Q: The target is a DUF4440 domain-containing protein from Pseudomonadota. What is its binding site like?

A: It spans strands, helices and glycine-rich loops, mixing hydrophobic and polar side chains. The structures and binding effects discussed here are all computed, not measured.

Q: Here is the target: MTTQKDIMELERRFWQAMVDMDVDTAISLLDRDSVSVSGGGIHAFTPDEYKAMALAGDGRITAFEFSDERVIFPTPDVAVASYRADQSFTVGGERHDMVVYDTTTWVRKNGAWVASAHTETPRQPAS

And here is the starting binder, a nanobody numbered sequentially along its chain: QVQLQESGGGLVQPGGSLRLSCAASGFTFSSYVMSWVRQAPGEGREWVSSISASGGSTNYADSVKGRFTIARDNVKNTLYLLMDSLKSDDTAVYYCARPLFPRFGMYSWGQGTQVTVSS

Predicted structure:
């Protein structure tokens, strides 16, 4: 039986792969067709398209810490992970720290869990 | 240095057409998902359309589906938005956007090109 801890371990494995620039591990955790949704829109990609972006990209996540974790299981084969991430990343040589509230939809296919959808909402700054 | 430069905006009557272009440089254009985003006066930015790196997969906001076509030329490093059946609600500054991978919620933006649809 898959637990909340098991799903959050998959989430951490994906984020750690991004930190390590381990593109092969990252794409092994993606569905055949994945979508990323944020304030900037809806971006669909395959594992091959993700890999091309990762290898050509000028950014990387350098550190992260998850908190406020919650996982729901609408069915035994579908998990929706939600969490806060305190992260550090670089883009174009500039360092940034950022807090986001994210979700990932994990789906079990042929005995393996893959990420099919990801949403990311930056913490709203005080105005 | 990532650079994105939009062009092709202008004044058009309702029902008219425009083709927007975005010249890209300073990165491997053919490796990136690209988007069009628009901003009407006094509004937030609104996603319009996205296209996969190869051009094989496209997505559209419902508000433009069936009227707008996103395309890319990976040889010329250029992104396009073909806009047909323009309405007054399409009046906005249109921006070419590249995600700051792996952060899809952050973008490099162009300066924008103004599209005005008025009768």
């Amino acid at each position: 039986m898959t637990t909340q801890k098991d799903i959050m371990e998959l989430e951490r494995r994906f984020w750690q792969a991004m930190v390590d620039m381990d593109v092969d591990t990252a794409i092994s955790l993606l569905d055949r067709d994945s979508v990323s949704v944020s304030g900037g829109g809806i971006h669909a990609f395959t594992p091959d398209e993700y890999k091309a972006m990762a290898l050509a990209g000028d950014g990387r996540i350098t550190a992260f810490e998850f908190s406020d974790e919650r996982v729901i299981f609408p069915t035994p084969d579908v998990a929706v992970a939600s969490y806060r991430a305190d992260q550090s990343f670089t883009v174009g040589g500039e360092r940034h720290d950022m807090v986001v509230y994210d979700t990932t939809t994990w789906v079990r296919k042929n005995g393996a869990w893959v990420a099919s959808a990801h949403t990311e909402t930056p913490r709203q700054p005080a105005s | 240095q990532v650079q994105l430069q939009e062009s092709g905006g202008g004044l058009v009557q309702p029902g008219g057409s425009l083709r927007l272009s975005c010249a890209a440089s300073g990165f491997t254009f053919s490796s990136y998902v690209m988007s069009w985003v628009r901003q009407a006066p006094g509004e937030g930015r609104e996603w319009v359309s996205s296209i996969s790196a190869s051009g094989g997969s496209t997505n559209y906001a419902d508000s433009v589906k069936g009227r707008f076509t996103i395309a890319r030329d990976n040889v010329k490093n250029t992104l396009y938005l073909l806009m047909d059946s323009l309405k007054s609600d399409d009046t906005a500054v249109y921006y070419c956007a590249r995600p700051l991978f792996p952060r899809f919620g952050m973008y490099s933006w162009g300066q924008g090109t103004q599209v005005t649809v008025s009768s």

Does Tyr32→Arg in CDR1 render it less effective at binding the target?

A: Yes, it is predicted to be less effective. Tyr32 rests against target Ala56 and hydrogen-bonds to the backbone of target Gly57. The arginine variant has no reliable pose, but a flexible, charged chain may be a poor substitute for the ring. The starting design remains the template, the best so far, on which each round builds.

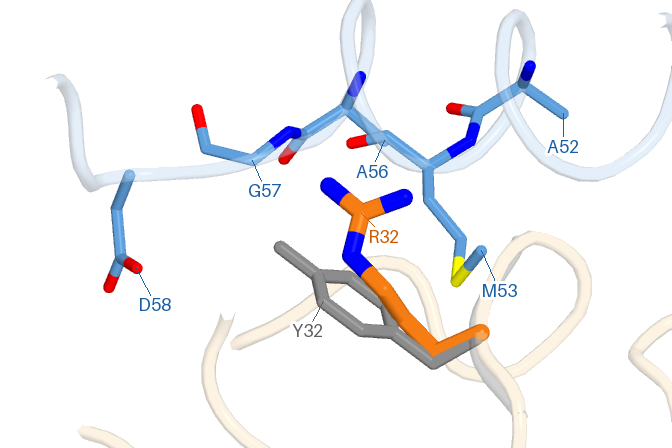
Tyr32→Arg is overlaid on the earlier pose near target Ala56 and Gly57, with the old side chain gray, the new one orange and target residues blue. These views use one predicted model apiece and draw its polar contacts as dashes; the text counts only contacts that most of the models share.

Q: Sort Ser52→Arg/Pro102→His into one of three bins: stronger binder, weaker binder, or no change.

A: Weaker binder, as modelled. Ser52 in CDR2 only grazes target Glu49, while Pro102 in CDR3 sits against target Ile61. Losing proline could loosen the loop, but the variant's placement is uncertain and neither swap can be blamed alone.

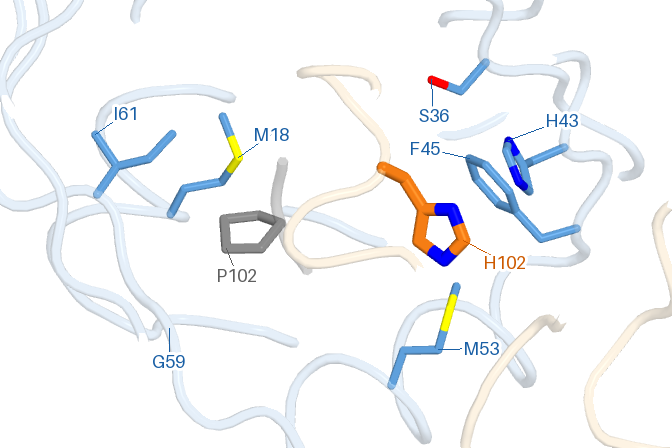
Pro102→His is overlaid on the earlier pose near target Met53, Gly59 and Ile61.

Q: Before I put Tyr32→Ile on the order sheet, does it hurt binding?

A: Yes, predicted binding suffers. No dependable pose emerges to show what replaces tyrosine's contacts with target Ala56 and Gly57. Isoleucine is hydrophobic, so that property alone seems insufficient here.

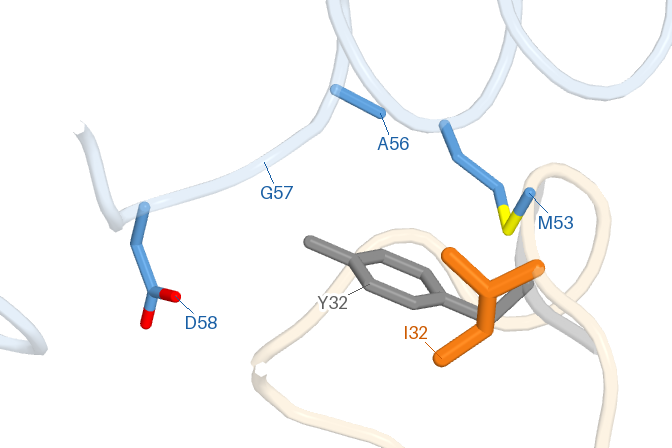
Tyr32→Ile is overlaid on the earlier pose beside target Met53, Ala56 and Gly57.

Q: Does Ser52→Thr/Arg103→Tyr make the binder less effective?

A: Yes, less effective in the prediction. Ser52 hardly reaches the target, but Arg103 in CDR3 forms a salt bridge with target Glu120, which neutral tyrosine cannot do. That is a plausible cause, though the swaps come together and their new contacts are unresolved.

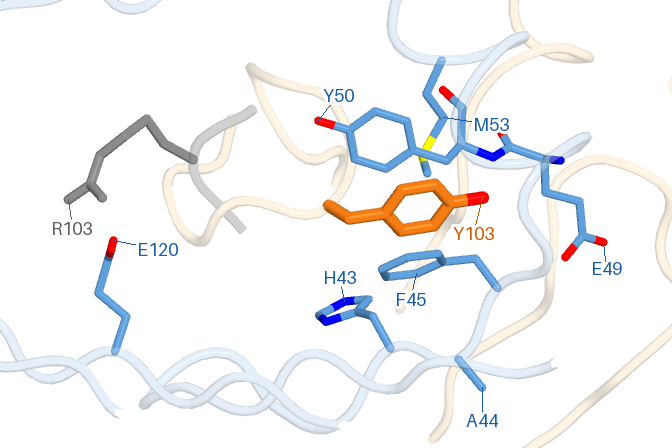
Arg103→Tyr is overlaid on the earlier pose with target Phe45, Tyr50 and Glu120.

Q: Which bin does Ser50→Asp fall into: stronger, weaker or unchanged?

A: Weaker, by prediction. Ser50 in CDR2 hydrogen-bonds to the backbone of target Ile42. Aspartate cannot be placed with confidence, but it lacks serine's hydroxyl and brings a charge that may be costly to bury.

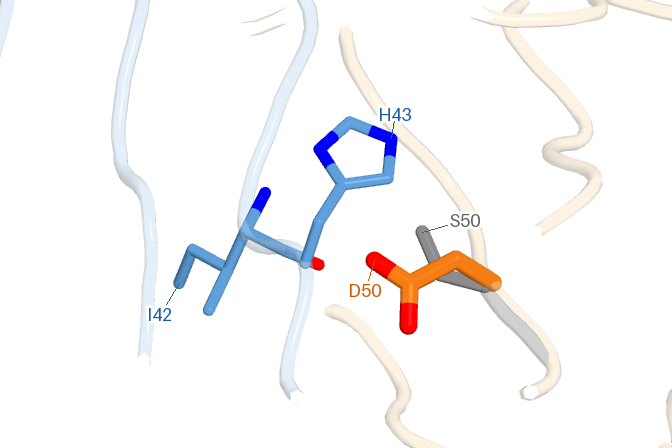
Ser50→Asp is overlaid on the earlier pose beside target Ile42 and His43.

Q: Before I order Tyr32→Asp, does it hurt binding?

A: Yes, binding is expected to suffer. The ring that lies against target Ala56 gives way to a short, charged side chain, probably a poor partner for a methyl group. The pose is too uncertain to confirm that.

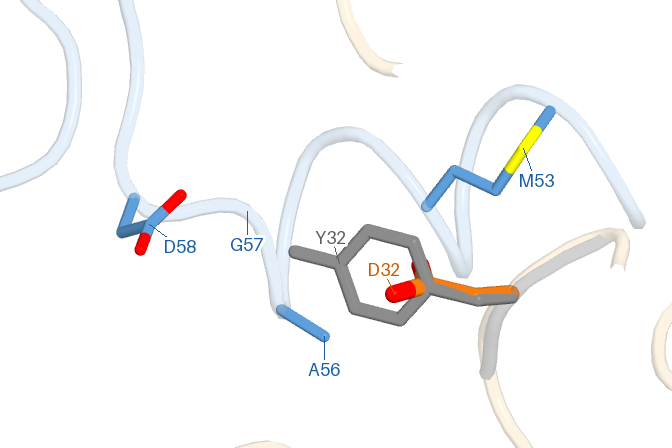
Tyr32→Asp is overlaid on the earlier pose near target Ala56, Gly57 and Asp58.

Q: Does Ser54→Lys/Phe101→Ile render the binder less effective?

A: Yes, its computed binding is weaker. Ser54 in CDR2 just brushes target Glu49, whereas Phe101 in CDR3 nestles against target Tyr50, Met53 and Ala54. Isoleucine may cover that patch less well, but this round gives no trustworthy pose and does not separate the swaps.

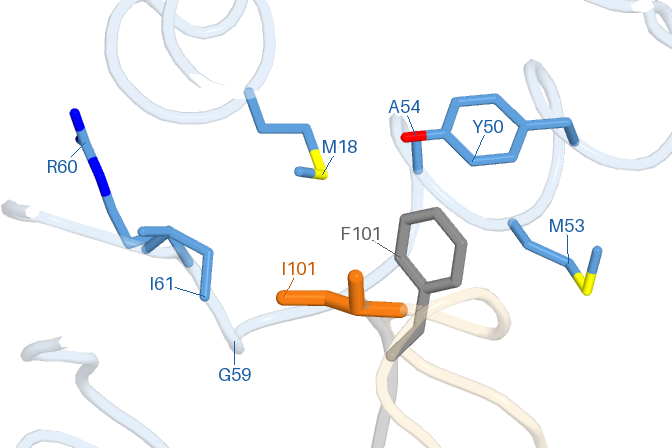
Phe101→Ile is shown with target Tyr50, Met53, Ala54 and Ile61.

Q: How would you sort Ser35→Thr/Ala53→Asp: stronger, weaker or no change?

A: Weaker, as predicted, so the template is still the starting design. Ser35 in CDR1 hydrogen-bonds to target His43, and Ala53 in CDR2 lightly touches target Glu49. Threonine might crowd that bond, or aspartate might repel the glutamate. With no settled pose, both remain guesses.

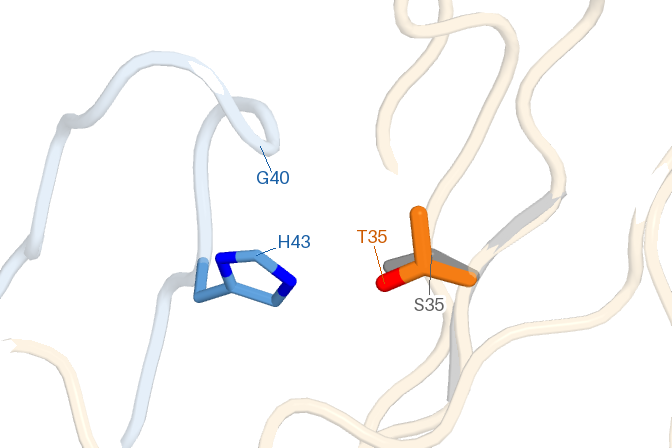
Ser35→Thr is overlaid on the earlier pose near target Gly40 and His43.

Q: Before Ser31→Leu/Tyr32→Phe goes on the order sheet, does it hurt binding?

A: No, it is predicted to help, and the pair becomes the template. In CDR1, Ser31 only skims target Ala52, Met53 and Ala56, while Leu31 packs against that Ala56. Phe32 gives up tyrosine's hydrogen bond but lies against target Met53, Ala56 and Gly57. This largely nonpolar patch may prefer a ring without a hydroxyl, although this round alone cannot assign the credit.

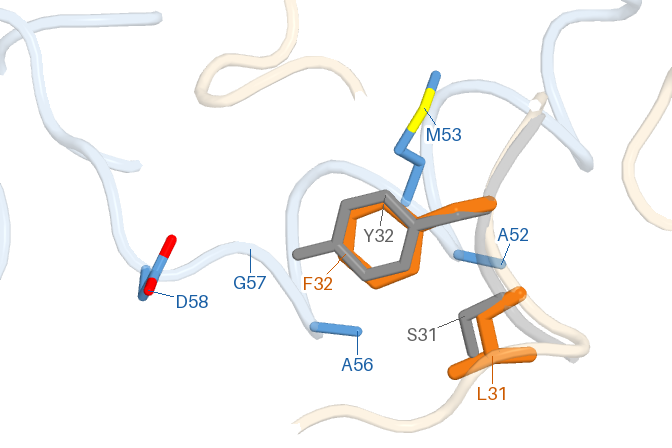
Ser31→Leu/Tyr32→Phe is shown with target Ala52, Met53, Ala56 and Gly57.

Q: Does going back with Leu31→Ser make the binder less effective?

A: No, it is modelled as about equally effective. Serine contacts target Ala52 where leucine contacts target Ala56. Since leucine appears dispensable, Phe32 probably accounts for the previous gain. The template keeps Leu31.

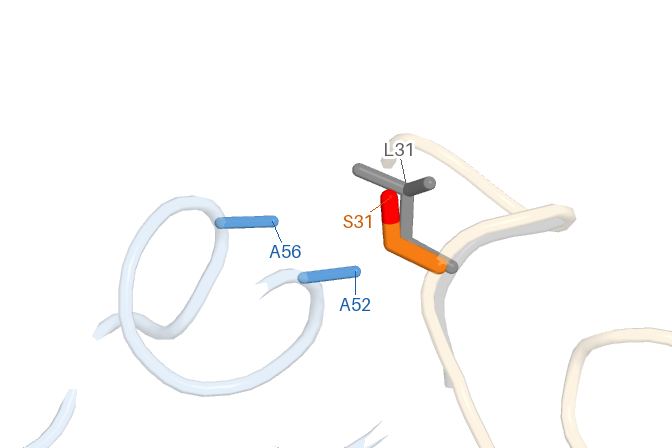
Leu31→Ser is shown beside target Ala52 and Ala56.

Q: Sort Phe104→Tyr in CDR3: stronger, weaker or no change?

A: A weaker predicted binder. Phe104 packs against target Ser36, His43, Phe45 and Met53, and its backbone hydrogen-bonds to target Ser38. Tyrosine holds no consistent contact, suggesting that the added hydroxyl fits poorly where the ring sits.

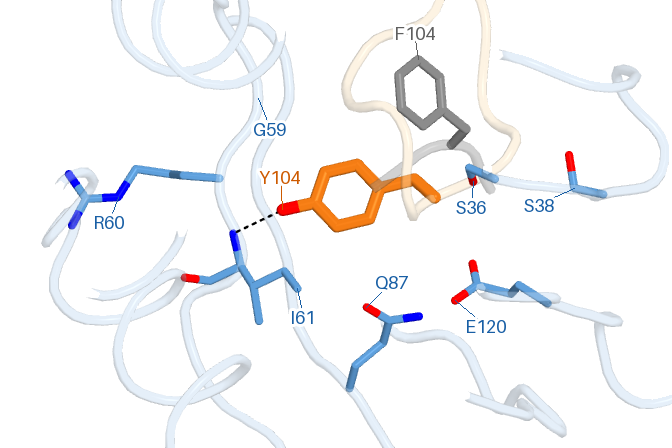
Phe104→Tyr is shown with target Ser36, Ser38, Gln87 and Glu120.

Q: If I order Leu31→Ala, does binding suffer?

A: No, predicted binding improves, and Ala31 joins Phe32 in the template. Its contact moves from target Ala56 to Ala52, while binder Leu100 loses its packing on target Val91. A small nonpolar group may suit this helix surface, but serine also reaches target Ala52 without a gain, so the contacts do not fully explain it.

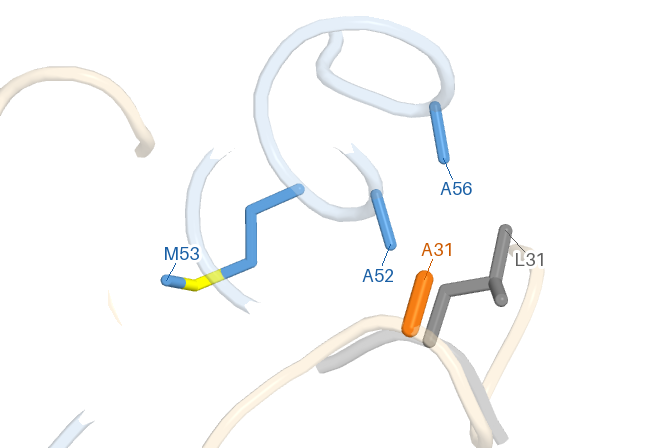
Leu31→Ala is shown with target Ala52, Met53 and Ala56.

Q: Does Phe32→Val render the binder less effective?

A: Yes, far less effective in the prediction. Phenylalanine spans target Met53, Ala56 and Gly57, and the valine variant finds no convincing pose. A short, branched side chain probably cannot cover the same surface.

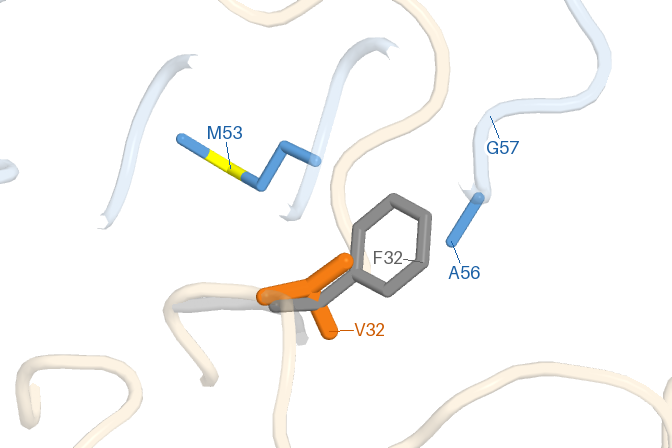
Phe32→Val is overlaid on the earlier pose beside target Met53, Ala56 and Gly57.

Q: Which bin takes Ser50→Thr: stronger, weaker or unchanged?

A: Much weaker, as computed. The hydrogen bond to the backbone of target Ile42 gives way to packing on target His43, and binder Pro102 loses contact with target Gly59. Threonine still has a hydroxyl, so its extra methyl may prevent the geometry that bond needs.

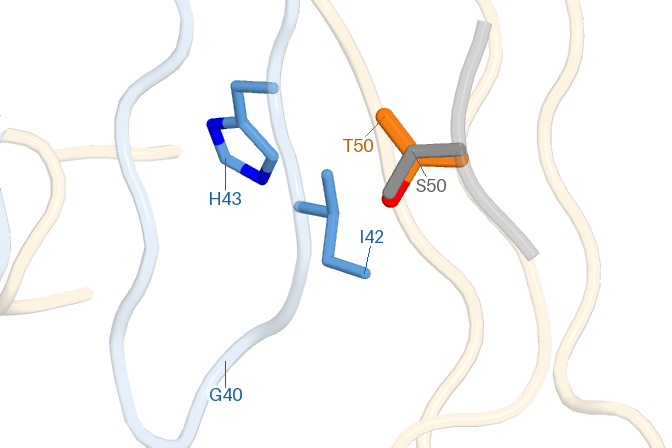
Ser50→Thr is shown with target Gly40, Ile42 and His43.

Q: Before I add Phe32→Thr to the order, does it hurt binding?

A: Yes, predicted binding suffers badly. Threonine keeps no stable hold on the target, leaving the ring's contacts unreplaced. Binder Thr28 and Leu100 pick up target Ala56 and Val91 respectively, while binder Pro102 loses target Gly59. Those gains apparently cannot make up for the ring.

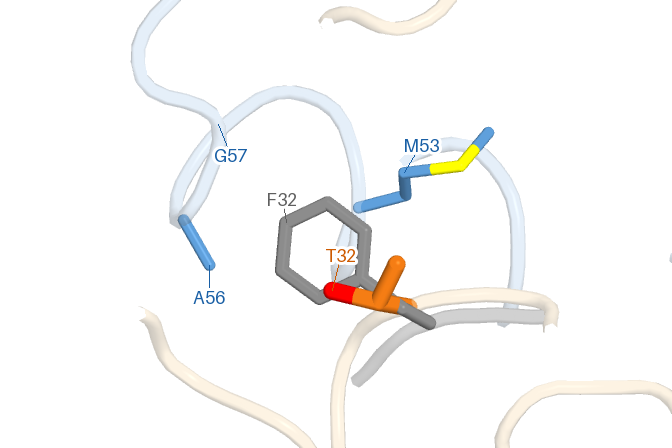
Phe32→Thr is shown with target Met53, Ala56 and Gly57.

Q: Does Ser50→Leu leave the binder less effective?

A: Yes, it is expected to be far less effective. Leucine presses against target Ile42 and His43, and binder Leu100 regains target Val91. However, serine's hydrogen bond disappears, as does the one from binder Phe104's backbone to target Ser38. Added packing seems a poor trade for those bonds.

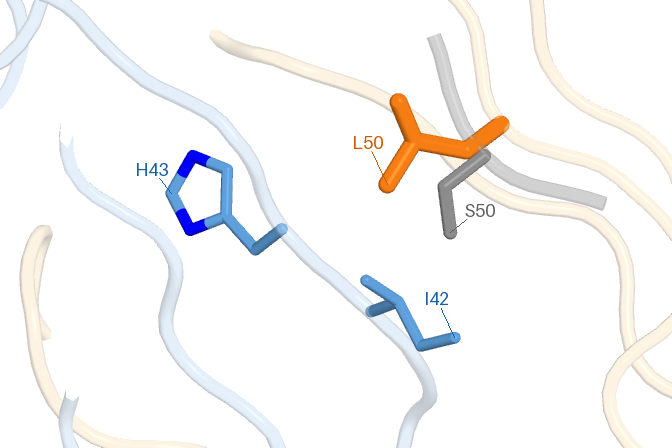
Ser50→Leu is shown beside target Ile42 and His43.

Q: Sort Val33→His in CDR1: stronger, weaker or no change?

A: Essentially no predicted change, so the template keeps Val33. Histidine retains valine's contacts with target His43 and Met53, adds target Phe45 and hydrogen-bonds to the backbone of target Ala44. Meanwhile, binder Phe101 moves from target Tyr50, Met53 and Ala54 to target Gly59, Arg60 and Ile61. The gains and losses may cancel.

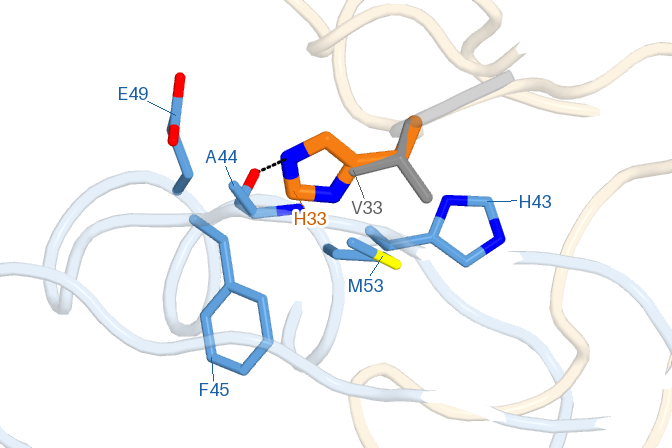
Val33→His is shown with target His43, Ala44, Phe45 and Met53.

Q: Before I put Phe104→Lys on the order sheet, does it hurt binding?

A: No, it is predicted to help greatly, and it enters the template. In place of the ring's contacts with target Ser36, His43, Phe45 and Met53, lysine hydrogen-bonds to target Gln87 and lies against target Glu120, forming a salt bridge. Its reach and positive charge plausibly suit that polar pair.

The pose also shifts. Binder Val33 gains target Phe45, while binder Ser35 hydrogen-bonds to target His43 and binder Pro99 packs against it. Binder Ala31, Phe32 and Trp47 lose target Ala52, Gly57 and Gly40 respectively. The benefit may therefore owe something to the rearrangement too.

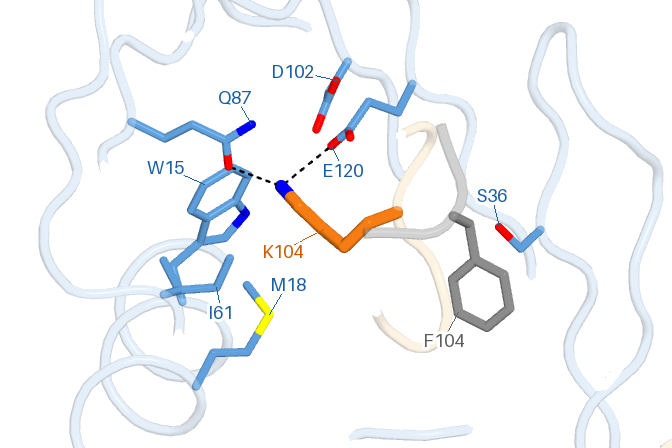
Phe104→Lys is shown with target Ser36, Ile61, Gln87 and Glu120.

Q: Which design ranks best overall?

A: The one carrying Ser31→Ala/Tyr32→Phe/Phe104→Lys, which has a confidently modelled interface and is predicted to bind far better than the start. Its sequence is: QVQLQESGGGLVQPGGSLRLSCAASGFTFSAFVMSWVRQAPGEGREWVSSISASGGSTNYADSVKGRFTIARDNVKNTLYLLMDSLKSDDTAVYYCARPLFPRKGMYSWGQGTQVTVSS

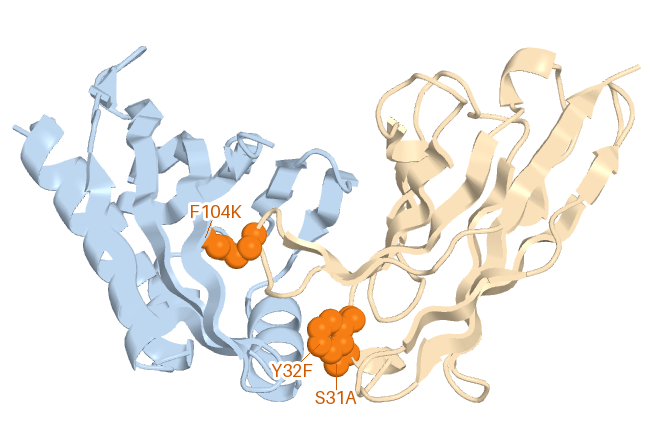
The whole complex shows the target in pale blue and the binder in pale orange, with the side chains from Ser31→Ala/Tyr32→Phe/Phe104→Lys as orange spheres.

Q: So what does this target want from a binder?

A: The predictions favor lysine at binder position 104, reaching target Gln87 and Glu120, and phenylalanine at 32, against target Met53 and Ala56. They also favor serine at 50, bonding to the backbone of target Ile42. Alanine fares best among the residues tried at 31, and position 33 tolerates valine or histidine, though those comparisons precede the shift in pose.

CDR3 carries much of the remaining interface. Phe101 lies against target Ile61, Phe89 and Val91, Pro102 against target Phe45, Tyr50 and Met53, and Arg103 now hydrogen-bonds to target His118. Binder Ser35 and Tyr107 both bond to target His43, while framework Trp47 covers target Gly41 and Ile42. None of these is swapped alone, so the case for keeping them rests mainly on their contacts.

The predictions argue against giving up the aromatic ring at binder position 32, adding bulk or charge at 50, and placing tyrosine at 104.